# Swaps in a minibinder against flagellar FliJ

The target was the flagellar FliJ protein from Fictibacillus.

Target sequence: MSFHFSMEKVLSVKQKEKESIEQELGEAVQAFESIAEEIYSLLKRKEDIENQSNYTYQQRIVVNDLQNTQRFLLSMTNKIKELQPLLQRAR

Starting binder: MSKLIRALKRVLRSFVKRERKANRKRRRAVSKNPEIDSEEVNKLFDQVEDLLDELKEAIDDLD

Folding the sequences together gives this model.
Amino acid sequence: MSFHFSMEKVLSVKQKEKESIEQELGEAVQAFESIAEEIYSLLKRKEDIENQSNYTYQQRIVVNDLQNTQRFLLSMTNKIKELQPLLQRAR
Amino acid sequence: MSKLIRALKRVLRSFVKRERKANRKRRRAVSKNPEIDSEEVNKLFDQVEDLLDELKEAIDDLD
Repeated sequence: MSFHFSMEKVLSVKQKEKESIEQELGEAVQAFESIAEEIYSLLKRKEDIENQSNYTYQQRIVVNDLQNTQRFLLSMTNKIKELQPLLQRAR
Repeated sequence: MSKLIRALKRVLRSFVKRERKANRKRRRAVSKNPEIDSEEVNKLFDQVEDLLDELKEAIDDLD
């Protein structure tokens, strides 16, 4: 047995380590992109709804719009808070 | 990654500013309508302002 087997084994372990790091980084980037896409979709839907309701002053419609805005803002805050641990891992 | 975070924060901060302005503009328009019970509706407008403040804090906490 020559040291050639030892060097091949060391290189194989290094390659697996590289592949594991690359996979972990790719997973973190994909999670960030998925959440960012969700945020963008929520913002676009909000803009579309606002354009349809700009001219209404009836109380029932105003109350519904304000309650929907509240749910939207809370959802956005929760999604942004989900990003914080992902950013810590990406460091 | 820091470029992407900075761009996302910029978009989100712009959204918060726009939404706060729209909320205040709508509040003024609604207050001119005597058919609307201003006490209930004003409470909801105040709650939207509070949620915008919470959102801004979450955005500012992003690294």

All structures and binding outcomes described here were computed, and none was measured.

## Trial 1: R26V and D63F

The binder's Arg26, in helix 1, formed a salt bridge with target Asp65, and its C-terminal Asp63 formed one with target Arg91. With both swapped, computed binding went up, and the pair was kept. The pose shifted: Val26 rested against target Lys46, Phe63 only grazed Arg91, and binder Phe15 and Phe45 gained target Ile39 and Val62, respectively. This nonpolar packing may have outweighed the lost salt bridges.

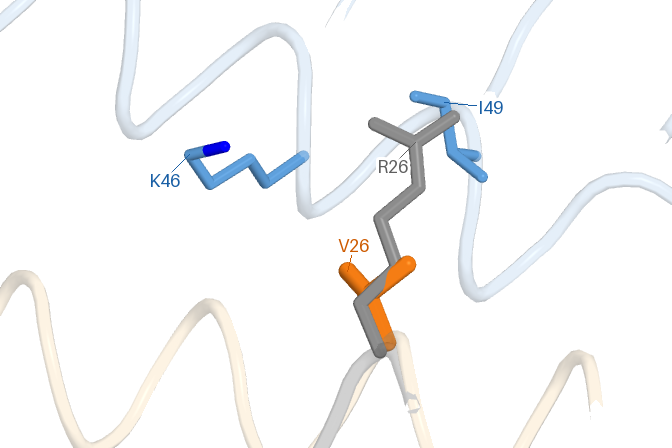
R26V near target Lys46 and Ile49, with the old binder laid onto the new pose, the old side chain gray, the new one orange and target residues blue. In every panel, a dashed line is a polar contact in that particular model; the description keeps to bonds found in a majority of the models.

## Trial 2: K25F and L62S

Binder Lys25, in helix 1, lay against target Glu50, and Leu62, in the tail, against target Ile80, Gln84 and Leu87. The variant scored about level with the best design so far and was not adopted. Phe25 still met Glu50, while Ser62 retained only Gln84. Binder Phe63 picked up Leu87, perhaps compensating.

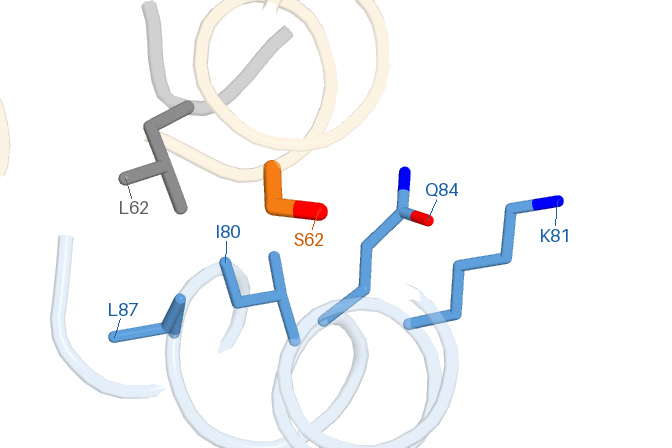
L62S with target Ile80, Lys81, Gln84 and Leu87.

## Trial 3: R18L, E19W, E40Y and V41W

In the binder's helix 1, Arg18 brushed target Leu43 and Glu19 paired with target Lys46. In helix 2, Glu40 hydrogen-bonded to target Gln59 and Val41 leaned on it. The swaps gave a far poorer predicted binder, which could not be placed reliably on the target. The added aromatic bulk may not have fitted.

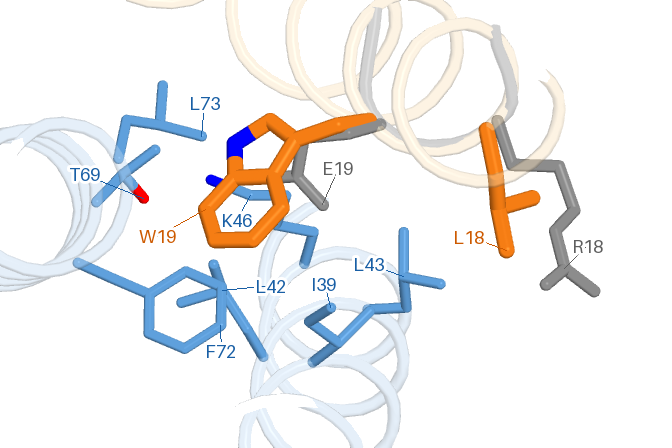
E19W and R18L laid onto the earlier design's pose, near target Ile39, Leu43 and Lys46.

## Trial 4: V26A and N33D

Binder Val26 touched target Lys46, while Asn33, in the loop between the helices, hydrogen-bonded to target Gln58 and the Tyr55 backbone. This pair came out behind in the prediction. Ala26 had no lasting contact, and Asp33 only skimmed target Tyr57. Alanine was probably too short, and aspartate lacks the side-chain hydrogen-bond donor of asparagine.

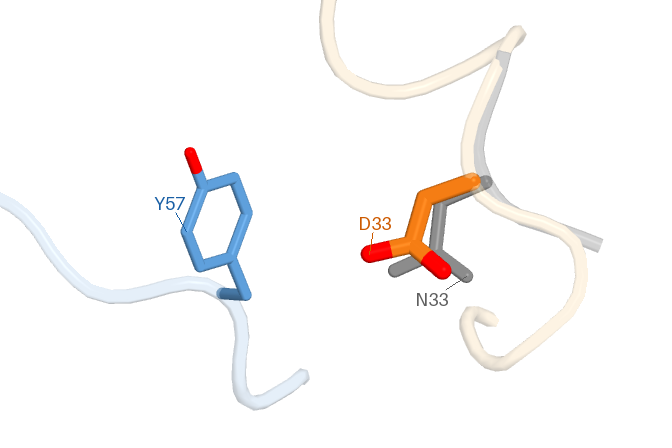
N33D near target Tyr57, with the old binder laid onto the new pose.

## Trial 5: L44F and D61T

In the binder's helix 2, Leu44 sat against target Val63 and Leu66, and Asp61 had marginal contact with target Gln84. Computed binding went down. Phe44 kept Leu66 but lost Val63, and neighboring Phe45 lost target Val62. Backbone hydrogen bonds formed from Phe44 to target Gln70 and from Thr61 to Gln84, but the ring may have fitted this aliphatic patch less well than leucine.

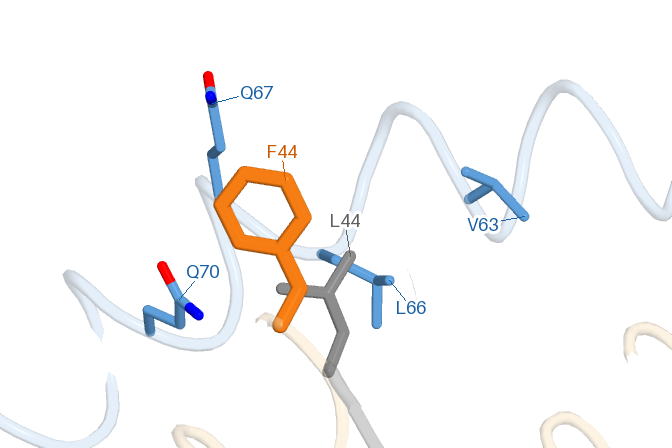
L44F with target Val63, Leu66, Gln67 and Gln70.

## Trial 6: R18M and E19Q

Binder Arg18 lay at the fringe of target Phe3, Tyr40 and Leu43, and Glu19 held its salt bridge to target Lys46. The variant was expected to be a stronger binder and became the best design so far. Met18 settled on Leu43, while Gln19 made only faint contacts. A flexible nonpolar chain plausibly suited that leucine better than a charged one, though the swaps were not tested separately.

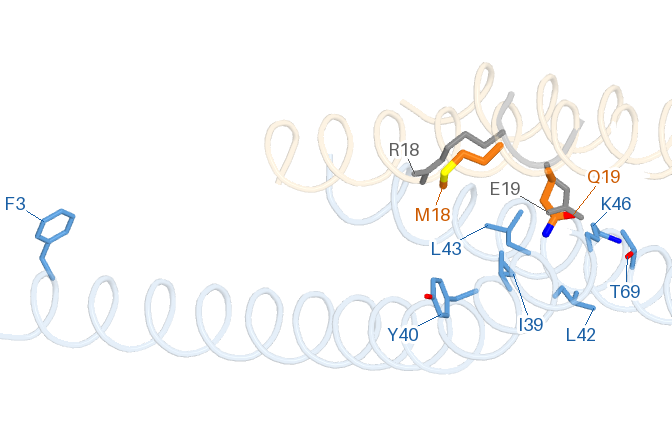
E19Q and R18M with target Ile39, Tyr40, Leu43 and Lys46.

## Trial 7: L12I, F15H, L44I and F45D

Binder Leu12 contacted target Ile80, and Phe15, also in helix 1, contacted target Ala36 and Ile39. Binder Leu44 and Phe45 together covered target Val62, Val63 and Leu66. The variant scored far below the best design so far. Both isoleucines retained the old contacts and His15 met target Ile39 and Phe72, but Asp45 hardly reached Leu66. Putting a carboxylate in place of a ring beside a hydrophobic patch was a likely cost.

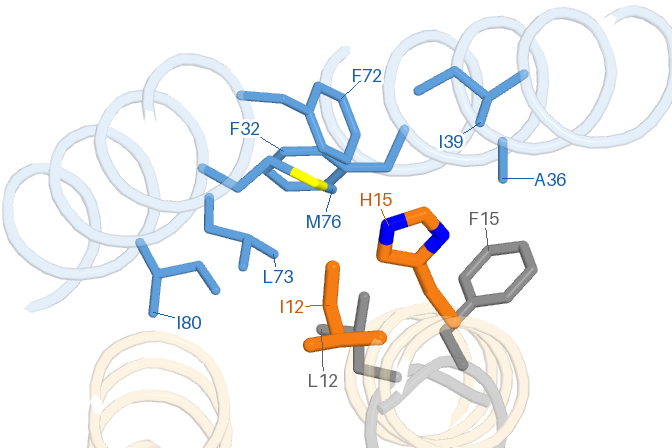
F15H and L12I with target Phe32, Ile39, Phe72 and Ile80.

## Trial 8: L12Y, A29L, L62Q and F63Y

In helix 1, binder Leu12 met target Ile80 and Ala29 met target Glu50. In the tail, Leu62 covered target Ile80 and Leu83, and Phe63 grazed target Gln84 and Leu87. Computed binding fell sharply, and no dependable arrangement of the complex emerged. Larger or more polar side chains around Ile80 may have disrupted its packing.

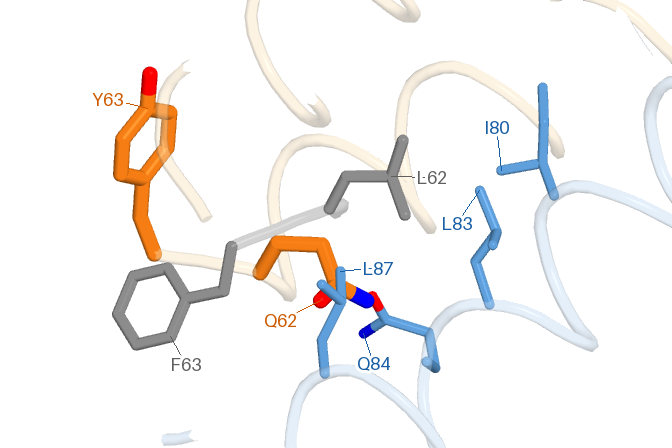
L62Q and F63Y laid onto the earlier design's pose, near target Ile80, Leu83, Gln84 and Leu87.

## Trial 9: Q19I, V30Q, K32L and D37H

Binder Gln19 lightly touched the surface around target Leu43, Val30 rested on target Gln58 and Val62, and Lys32 skimmed target Tyr55. Asp37, in the binder's loop, made a backbone hydrogen bond to target Gln59. The result was expected to be a much weaker binder. Ile19 only brushed Leu43, and the other new residues held no steady contact. Losing the attachments in and near the loop probably contributed.

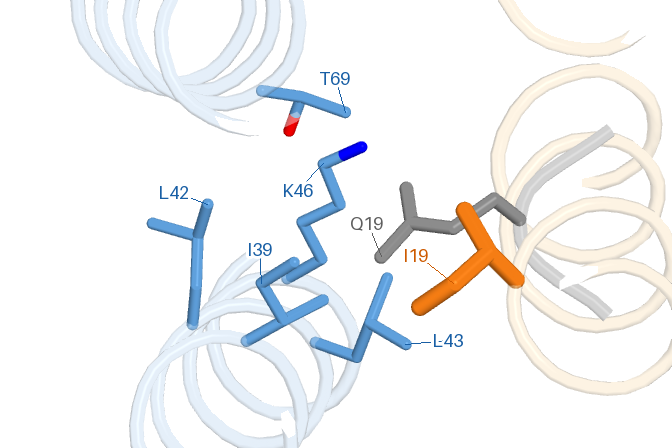
Q19I with target Ile39, Leu42, Leu43, Lys46 and Thr69.

## Trial 10: V41L and I59K

Near opposite ends of helix 2, binder Val41 touched target Gln59 and Ile59 touched target Ile80. The prediction put this variant behind. Leu41 still met Gln59, but binder Asp37 lost its hydrogen bond there, and Lys59 scarcely reached Ile80. Lysine was probably a poor partner for that nonpolar residue, and the larger leucine may have nudged the loop.

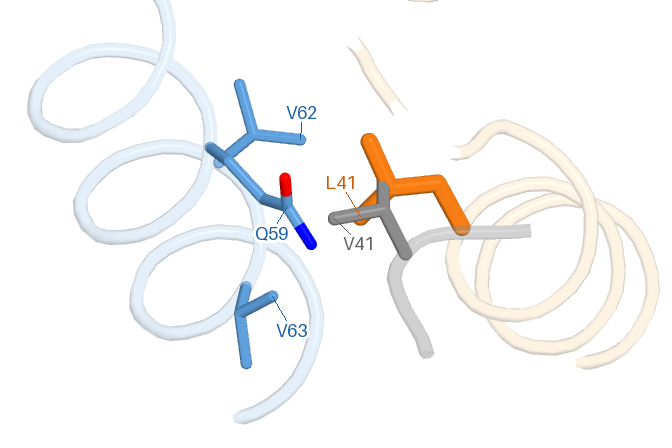
V41L with target Gln59, Val62 and Val63.

## Trial 11: L8M, A29K, V48T and F63N

In the binder's helix 1, Leu8 just reached target Leu83 and Ala29 lay on target Glu50. Val48, in helix 2, met target Thr69, and terminal Phe63 sat loosely by target Gln84 and Leu87. The variant was a better predicted binder, and all four swaps were carried forward.

Met8 nestled against target Phe32 and Leu83, and Lys29 hydrogen-bonded to the backbone of target Glu50 and Gln52. Thr48 hydrogen-bonded to target Gln70, and Asn63 made a backbone hydrogen bond to Gln84, although binder Gln47 and Asp61 lost their bonds to those same residues. Binder Phe15 regained target Phe72 and Leu73, and Gln19 bonded to target Lys46. The longer reach of methionine and lysine may have helped, but no single swap could be credited.

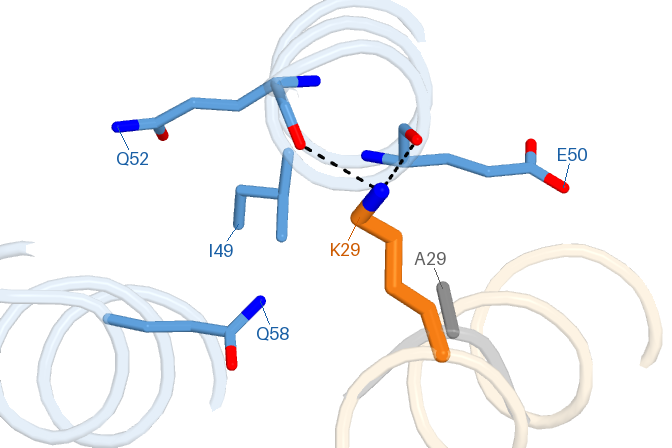
A29K with target Ile49, Glu50, Gln52 and Gln58.

## Trial 12: I36L and V41T

Ile36, in the binder's loop, lay across target Gln58 and Gln59, and binder Val41 also touched Gln59. The pair scored below the best design so far. Leu36 added target Tyr57, but Thr41 made only glancing contacts, and binder Met8 lost target Leu83. Threonine's hydroxyl may have served less well than valine's methyl, or the altered loop may have shifted the helices.

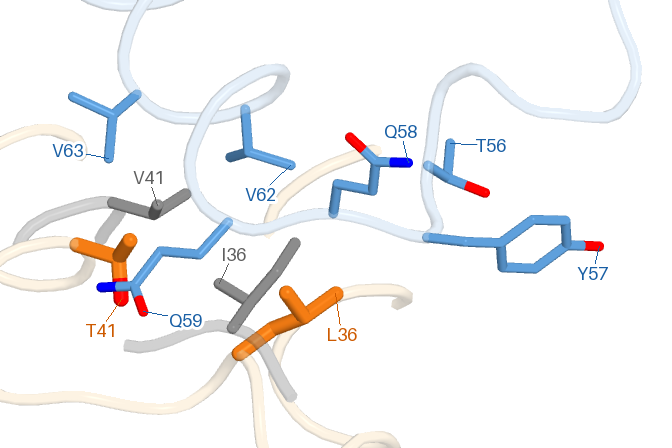
I36L and V41T with target Tyr57, Gln58, Gln59 and Val63.

## Trial 13: F15E, E40T, T48W and A58K

Binder Phe15 sat among target Ile39, Phe72, Leu73 and Met76. Along helix 2, Glu40 and Thr48 hydrogen-bonded to target Gln59 and Gln70, respectively, and Ala58 fitted against target Ile80 and Lys81. The variant came out far behind in the prediction, with its position on the target uncertain. A charge in the hydrophobic site of Phe15 and crowding at binder positions 48 and 58 were plausible causes.

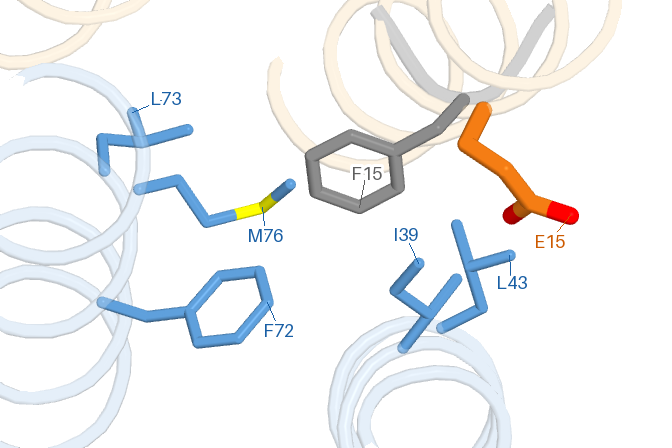
F15E laid onto the earlier design's pose, among target Ile39, Leu43, Phe72, Leu73 and Met76.

## Trial 14: Q19N, N33D, D37S and A58S

Binder Gln19, Asn33 and the Asp37 backbone hydrogen-bonded to target Lys46, Gln58 and Gln59, respectively, while Ala58 touched target Ile80 and Lys81. These swaps made a poorer predicted binder. The shorter Asn19 bonded to the backbone of target Ile39 and Leu43 instead, and Ser58 kept only Ile80. Asp33 and Ser37 had no stable contact, again suggesting that the loop's hydrogen bonds mattered.

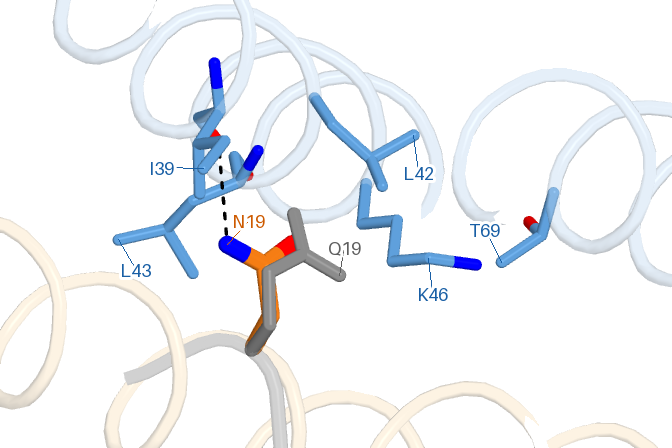
Q19N with target Ile39, Leu42, Leu43 and Lys46.

## Trial 15: I36L and L44K

Binder Ile36 rested on target Gln58 and Gln59, and Leu44 on target Val63 and Leu66, with a backbone hydrogen bond to target Gln70. Computed binding dropped. Both new residues kept those contacts, with Leu36 adding target Tyr57 and Lys44 adding target Gln67, so the local contacts did not explain the decline. A charge beside the nonpolar patch may have been unfavorable, as may contacts lost along helix 1.

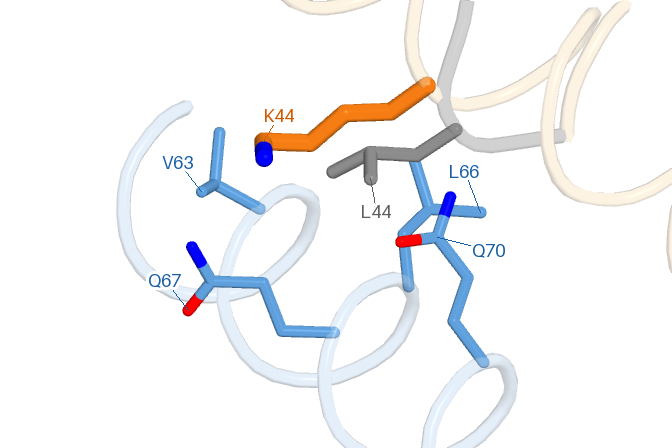
L44K with target Val63, Leu66, Gln67 and Gln70.

## Trial 16: M18R and I36L

Binder Met18 lay against target Leu43, and Ile36 against target Gln58 and Gln59. The variant was expected to be a weaker binder. Arg18 only grazed Leu43, while Leu36 again added target Tyr57. In every trial containing I36L, binder Leu4, Met8 and Gln19 lost target Val29, Leu83 and Leu43, respectively. This suggested that the loop swap displaced helix 1, although it was never tried alone.

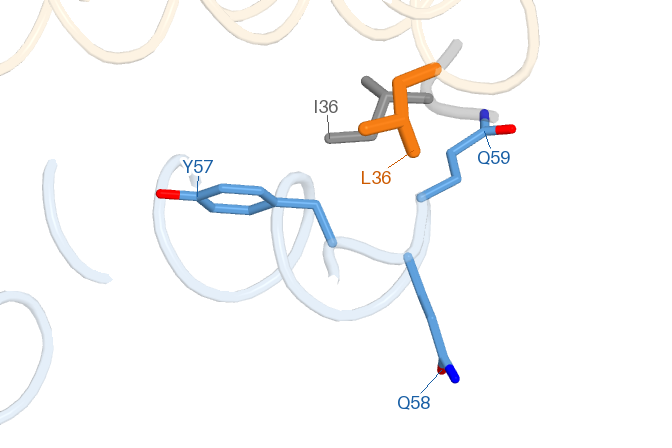
I36L with target Tyr57, Gln58 and Gln59.

## The design with L8M, R18M, E19Q, R26V, A29K, V48T and D63N

The best design overall came from trial 11, building on trials 1 and 6. It was a far better predicted binder than the start, and its interface was modelled with confidence.

Final binder: MSKLIRAMKRVLRSFVKMQRKANRKVRRKVSKNPEIDSEEVNKLFDQTEDLLDELKEAIDDLN

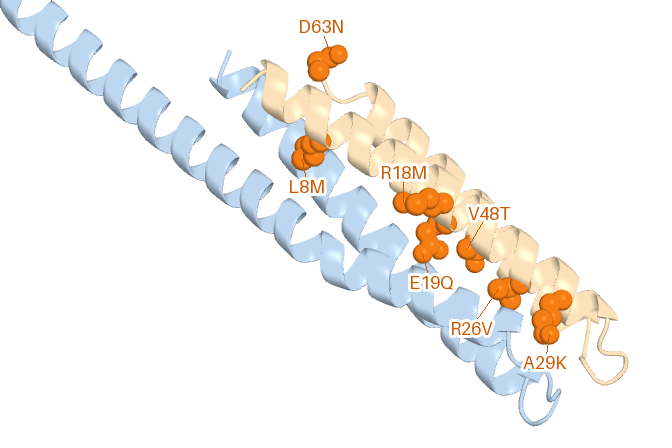
The whole final complex, with the target pale blue, the binder pale orange and side chains that differ from the start as orange spheres.

The predictions favored a hydrophobic face spanning both binder helices. In helix 1, flexible Met8 met target Phe32 and Leu83, aromatic Phe15 sat among target Ile39, Phe72, Leu73 and Met76, and Met18 covered target Leu43. In helix 2, Leu44 and Phe45 covered target Val62, Val63 and Leu66. Binder Leu12, Leu51, Leu52, Leu55, Ala58, Ile59 and Leu62 lined the target from Gln70 to Gln84.

Around that face, the favored design used hydrogen bonds in place of the starting salt bridges. Binder Gln19 and Asn23 bonded to target Lys46, with nonpolar Val26 alongside, while the long Lys29 reached the target backbone and the small Thr48 reached target Gln70. Binder Asn33, Ile36, Asp37, Glu40 and Val41 held target Gln58 and Gln59 through hydrogen bonds and β-branched packing, and every trial that altered one of them came out behind.

The predictions disfavored charges at binder positions 15, 18, 44, 45 and 59, aspartate at 33, leucine at 36, and large aromatics at 12, 19, 41, 44 and 48. Each of these was tried only alongside other swaps, so its individual cost remained an inference.